The binder, a nanobody, covers a surface of helices, strands and connecting loops on an MSMEG_0570 family protein from an unclassified Picosynechococcus. All structures and binding outcomes here come from computation, and none has been measured.

Target sequence: MPAVTFDIVWPDGSQDQFYSPSTVVHDYFQAGQYYGLTDFVHRSQTALTLASKRVEQRYGRPCSLALKQLQYIEQKANKFTDQPKAQVRILADDTEFD

Starting nanobody: QVQLQESGGGSVQAGGSLRLSCVASGSISRIYIMDWYRQAPGKQRELVAGILLGHMTLYGDFVKGRFTISRDNAKNTVYLQMDSLKPEDTAVYYCAAESLPDPYGEEMYWGHGTQVTVSS

This is the structural model for those sequences.
Amino acid sequence: MPAVTFDIVWPDGSQDQFYSPSTVVHDYFQAGQYYGLTDFVHRSQTALTLASKRVEQRYGRPCSLALKQLQYIEQKANKFTDQPKAQVRILADDTEFD
Amino acid sequence: QVQLQESGGGSVQAGGSLRLSCVASGSISRIYIMDWYRQAPGKQRELVAGILLGHMTLYGDFVKGRFTISRDNAKNTVYLQMDSLKPEDTAVYYCAAESLPDPYGEEMYWGHGTQVTVSS
């Protein structure tokens, strides 16, 4: 089951890598697109929860990395809740790896 | 097999600072998060801080800006800078590493812990 990484830019210009243990994340994010902060968080919640369930179905346990990353995303996003038009941008096509 | 070794623990007066270090070795290519946890006697182990691939961080609510996690990828080392220490921060602090799950490997690896004692 290939893992996926891609870069994102937060509203303050800082960059982070987004990791998913499943390519299902491609159903939720497209390279070059901007997402409003609340939308980005909601898509992240849905995508990472589904990715963790796919790991659990295949390997017998959820992906703790995906679920913890979601907590990281939520905590970082809380820094920008005072910016009603804040957006997150997906910078580049993903990198898949085993 | 990942081995984690903590250092930097000790005793300090309230208001003081300590810097913990954790060095990872072994099969480290699949590690994506490195964390610090702590456990005081009679309490559950709780997350202090984590760092994902050197950029995104997560802190426990009790930290309130007093601690900073950082990572030196060249040395495979994660640091926890602890400032404004309080007696309630007294605990054993554990380094942990989280890897991509696979059918035969462990998801989390733990160090042996380092004692931090903060006196009034």

Residues are numbered sequentially along each chain, without an antibody numbering scheme. At the start, the binder's D35, Y37 and E98 surround the target's K68, its CDR2 loop lies against the helix bearing Y72, and its CDR3 loop reaches Y19 and R61. Every mutation is in the binder, and each variant is built on and compared with the best design so far.

Do R30→L, Y59→P and E107→Q damage predicted binding? They do, severely, and the variant cannot be placed reliably on the target. Binder R30 had no steady contact, but the binder's Y59 made a backbone hydrogen bond to target Q75, and E107 a salt bridge with target R61. Proline restricts the backbone and glutamine lacks the charge, so either could be responsible.

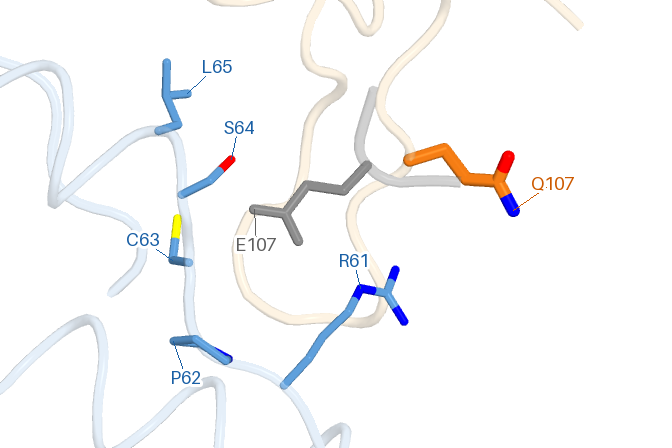
E107→Q laid onto the earlier pose near target R61 and S64, with the old side chain gray, the new one orange and target residues blue. These views use one predicted model apiece and draw its polar contacts as dashes; the text goes by what most predictions agree on, which may be fewer bonds.

Is predicted binding lower or higher after I31→R, L58→M and E107→P? Much lower, with no dependable pose. Binder I31 had no steady contact, whereas L58 rested against target Q71, Y72 and Q75. A more flexible methionine may fit there less well, and proline cannot form the salt bridge to target R61.

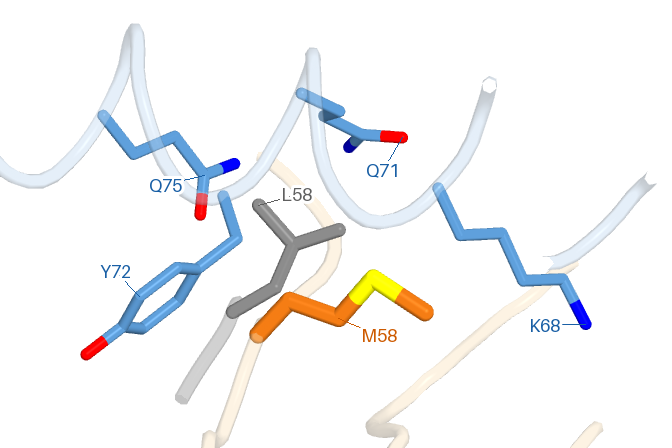
L58→M beside target Q71, Y72 and Q75.

Does the variant with Y32→F, H55→R and Y59→D enhance binding? No, it is predicted to reduce it, and its placement is uncertain. Binder Y32 only grazed target L65 and F97, H55 grazed D16, and the binder's Y59 bonded to Q75 through its backbone. These contacts do not explain the loss.

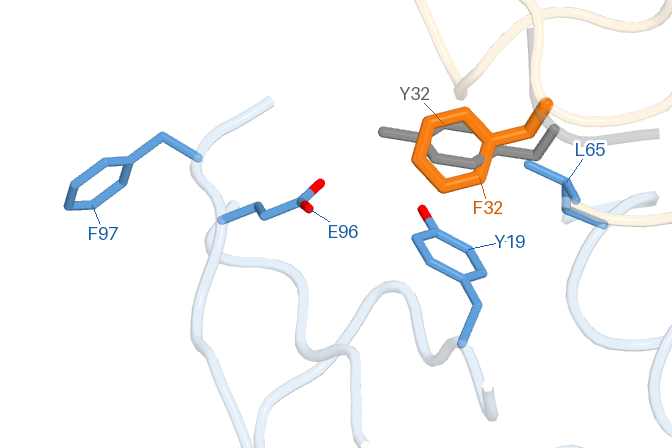
Y32→F near target Y19, L65 and F97.

Would the binder be expected to bind better or worse after Y32→L and L52→N? Neither, it should be similar. Binder L32 settles against target Y19, L65 and F97, which the tyrosine scarcely reached. N52 trades the leucine's packing against target L65 and Q69 for hydrogen bonds to Q69 and the Q17 backbone, plus contact with Y19 and Y72. The new contacts bring no net gain, and the starting design stays.

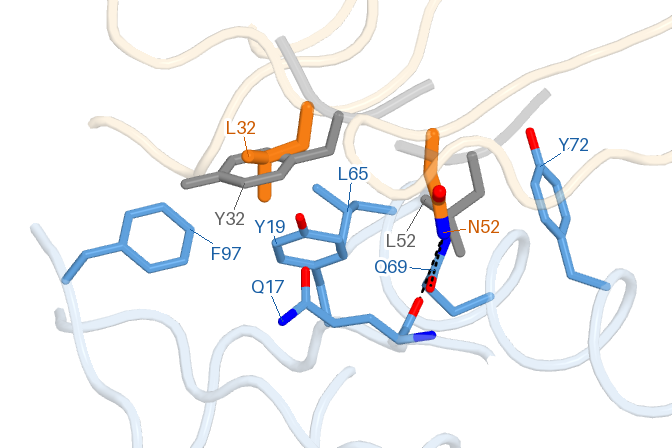
L52→N and Y32→L among target Q17, Y19, L65, Q69, Y72 and F97.

Do R30→H, M56→V and L58→V harm modelled binding? Yes, greatly, and no trustworthy pose emerges. Binder R30 had no steady partner, but M56 lay against target D16 and Y72, and L58 against Q71, Y72 and Q75. The shorter valines may fail to reach around Y72.

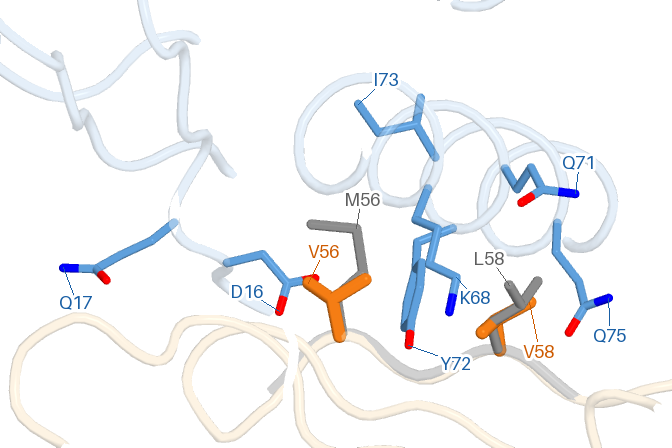
L58→V and M56→V laid onto the earlier pose, near target D16, Q71, Y72 and Q75.

Is computed binding lower or higher with I51→Y, L58→S and G105→S? Far lower, and the binder's position is unresolved. Binder I51 had no steady contact and G105 only brushed target R61. A small, polar serine at 58 would cover little of target Y72, a plausible cause, though it is not tested alone.

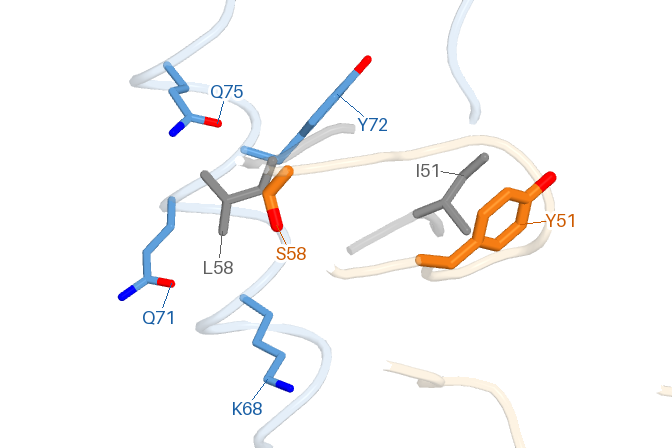
L58→S and I51→Y, with target Q71, Y72 and Q75.

Does combining I51→R, E98→D and M108→Q enhance binding? Yes, the predicted gain is large, and this becomes the best design so far. The shorter D98 keeps the salt bridge to target K68 but gives up a hydrogen bond to S64. Binder R51 and Q108 lightly touch target Y72 and K68, respectively, where their predecessors had no steady contact.

The pose also shifts. Binder L52 leaves target Q69, while Y32 now lies against Q17 and Y19 and hydrogen bonds to the Q17 backbone. This reseating may explain the gain, but no single mutation can be credited.

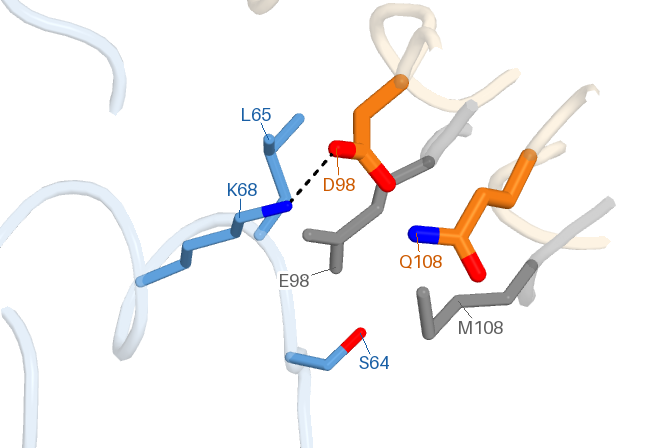
E98→D and M108→Q near target S64, L65 and K68.

Would the binder bind better or worse after M56→F and L58→G? Much worse, by prediction, with no reliable pose. Binder M56 had been nestled among target W10, D16, Y72, I73 and K76. A rigid ring may not fit where flexible methionine does, and glycine removes the side chain that covered target Q71, Y72 and Q75.

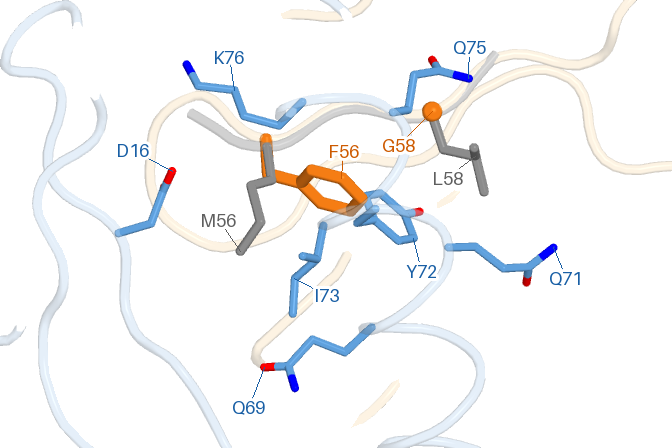
M56→F and L58→G laid onto the earlier pose, near target D16, Y72, I73, Q75 and K76.

Do D35→N and L100→I damage binding? They do, and predicted binding suffers badly. Binder D35 formed a salt bridge with target K68 and a hydrogen bond to Y72, whereas neutral N35 only skims K68. I100 meets target L65 instead of the leucine's partners, Y19 and F97. The pose moves, and binder Y32 loses target Q17 and Y19. Charge and branching both seem to matter, though their effects cannot be separated here.

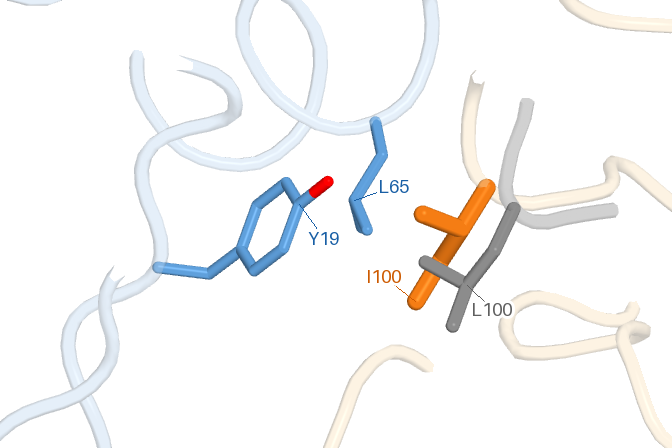
L100→I near target Y19 and L65, with the old binder laid onto the new pose.

Is predicted binding lower or higher after I33→A and L100→A? Lower. Binder I33 fitted against target L65, K68 and Y72, and L100 against Y19 and F97, but each alanine makes only faint contact with L65. The binder shifts and gains some packing elsewhere, while its Y32 loses hydrogen bonds to target Q17 and Q69. Methyl groups are probably too small to fill this part of the interface.

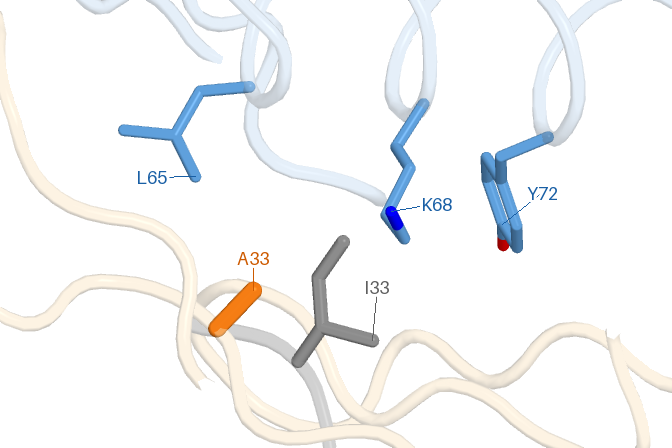
I33→A beside target L65, K68 and Y72.

Does the L52→N and G54→E variant enhance binding? No, modelled binding falls sharply. Binder 52 trades contact with target Y72 for a hydrogen bond to the Q17 backbone. E54 leans on Q17, where glycine had brushed Q15 and D16. In the shifted pose, binder Y32 loses its bonds to target Q17 and Q69. Since N52 was tolerated earlier alongside L32, the trouble may be competition with Y32, or the new acid near target D16.

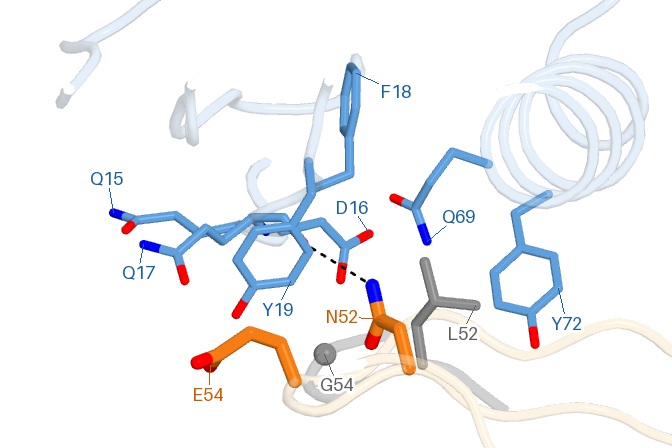
L52→N and G54→E near target Q15, D16, Q17 and Y72.

Would the binder be expected to bind better or worse after L52→T and P101→Y? Better, and both mutations are carried forward. Binder T52 keeps the leucine's contact with target Y72. P101 touched only target Y19, but Y101 spreads across V55, Y59, R61 and C63, hydrogen bonds to the R61 backbone, and bonds to Y19 through its own backbone. Binder D102 also gains a backbone bond to R61, while E106 loses target S64 and L65. The ring's wider coverage is a likely contributor, although T52 may share the credit.

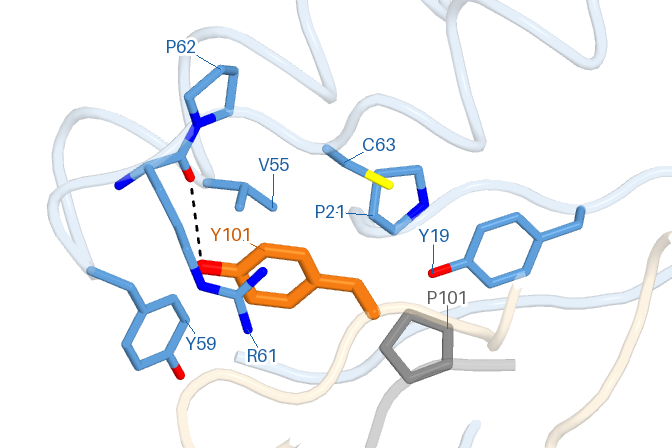
P101→Y among target Y19, V55, Y59, R61 and C63.

Do Y32→A and R51→Q weaken predicted binding? They do. Binder Y32 hydrogen bonded to target Q69 and the Q17 backbone and lay against Y19 and L65, of which alanine keeps only L65. Q51 retains the arginine's backbone bond to target Y72, so the missing tyrosine is the likelier cause. Binder Y101 and D102 also lose their bonds to target R61.

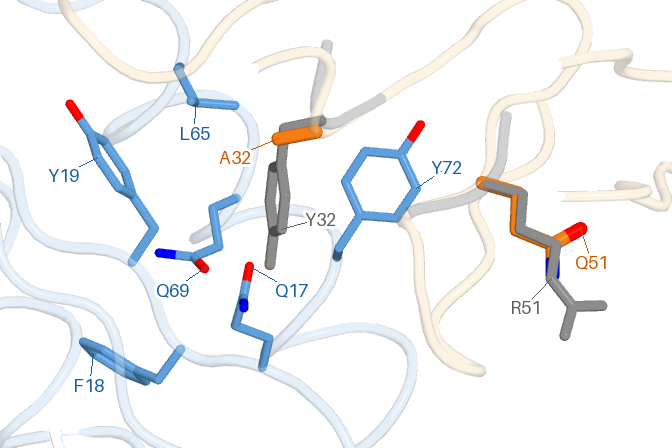
Y32→A and R51→Q, with target Q17, Y19, L65, Q69 and Y72.

Is computed binding lower or higher after L58→Y, L100→P and E107→P? Much lower, and the complex cannot be modelled with confidence. Tyrosine adds bulk where binder L58 met target Q71, Y72 and Q75. The prolines replace L100, which contacted target Y19 and F97, and E107, which bonded to R61 and S64, and they may also distort CDR3.

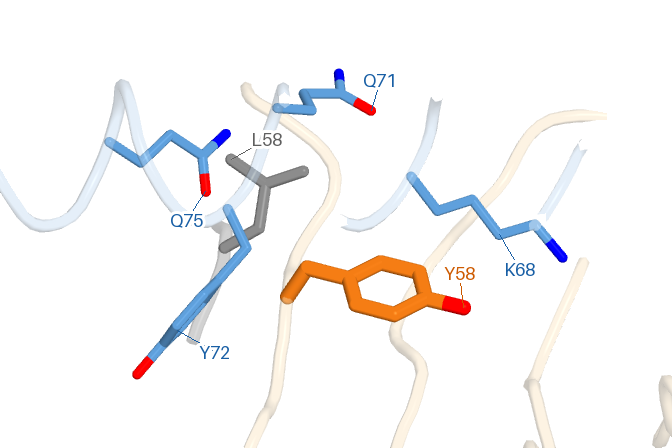
L58→Y beside target Q71, Y72 and Q75.

Does the variant with L100→W and P103→M enhance binding? No, it is predicted to reduce it greatly. Binder W100 leaves target Y19 and F97 for A3, P21, V55, Y59, C63 and L65, and hydrogen bonds to the M1 backbone. M103 only grazes the target's Y59, against which proline sat snugly. Binder Y32 loses its bonds to target Q17 and Q69, so the large ring may win its contacts by unseating more useful ones.

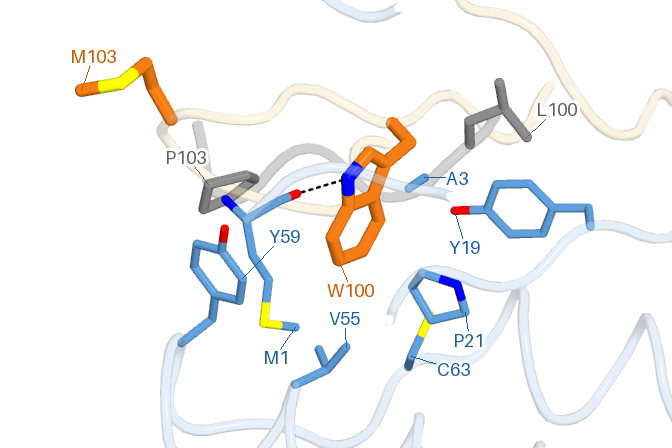
L100→W and P103→M near target M1, A3, Y19, P21, V55, Y59 and C63.

Would the binder bind better or worse after R51→Y, T57→V and D98→L? Far worse in the model, with no settled pose. Binder R51 bonded to target Y72 through its backbone, and T57 only lightly met Y72 and Q75. The clearest chemical loss is at 98, where leucine cannot replace the salt bridge to target K68, though the other mutations may contribute.

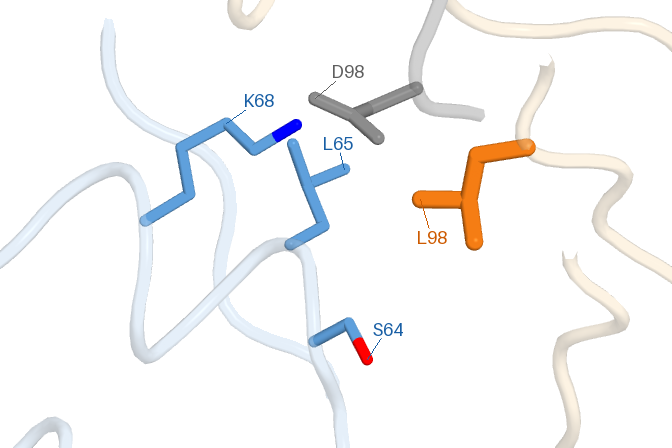
D98→L near target S64, L65 and K68.

Do Y32→A and I33→L damage binding? Yes, predicted binding suffers. Binder L33 keeps the isoleucine's contacts with target L65, K68 and Y72, but A32 holds only L65 and loses Q17, Y19 and Q69. Both variants carrying A32 fare worse, which suggests that the tyrosine matters in this pose.

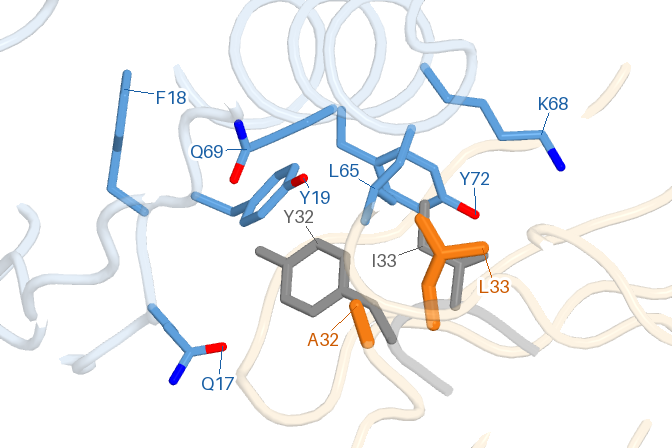
Y32→A and I33→L, with target Q17, Y19, L65, K68, Q69 and Y72.

Is predicted binding lower or higher after I33→F, T52→I and L58→W? Far lower, and the binder finds no dependable placement. All three original residues touched target Y72, with I33 also meeting L65 and K68, and L58 also meeting Q71 and Q75. Enlarging them together probably overcrowds that helix.

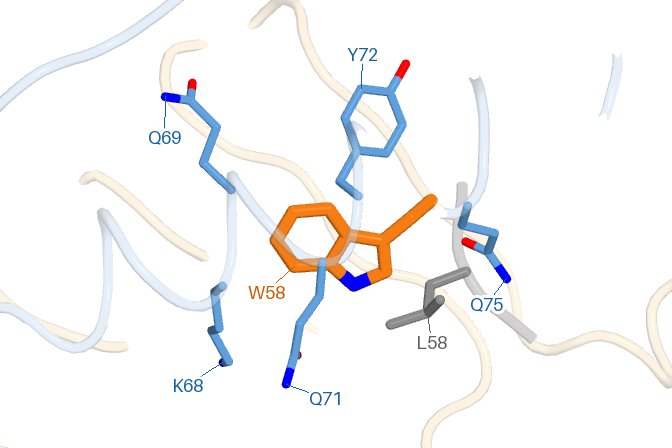
L58→W beside target Q71, Y72 and Q75.

The best design overall carries I51→R, L52→T, E98→D, P101→Y and M108→Q. It is predicted to bind far better than the start, with a confidently modelled interface.

Final nanobody: QVQLQESGGGSVQAGGSLRLSCVASGSISRIYIMDWYRQAPGKQRELVAGRTLGHMTLYGDFVKGRFTISRDNAKNTVYLQMDSLKPEDTAVYYCAADSLYDPYGEEQYWGHGTQVTVSS

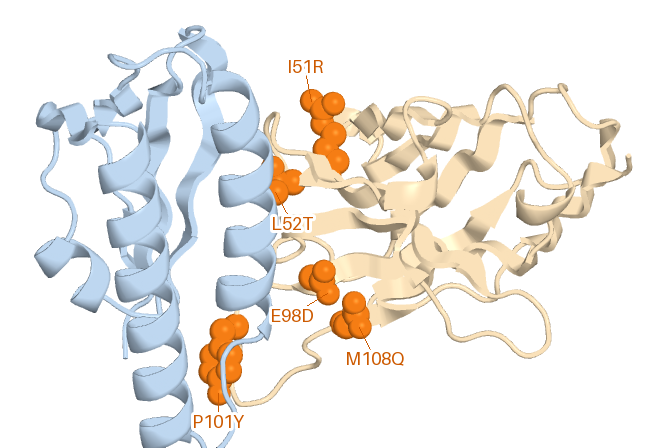
The final complex, with the target pale blue, the binder pale orange and the side chains that differ from the start as orange spheres.

The predictions favor a binder that holds target K68 between the acids D35 and D98, with a hydrogen bond from Y37, and surrounds target Y72 with moderately sized side chains at I33, T52, M56 and L58. Leucine looks safest at 58, since every variant replacing it fares far worse, though always with other mutations present.

They also favor binder Y32, which can both pack and hydrogen bond around target Q17, Y19 and Q69. In CDR3, they favor L100 against target Y19 and F97, a tyrosine at 101 across target V55, Y59, R61 and C63, and an acid at 107 for R61. They argue against neutralizing these acids, trimming the packing residues to alanine or glycine, adding rings around target Y72, and gaining contacts at the cost of binder Y32's hydrogen bonds.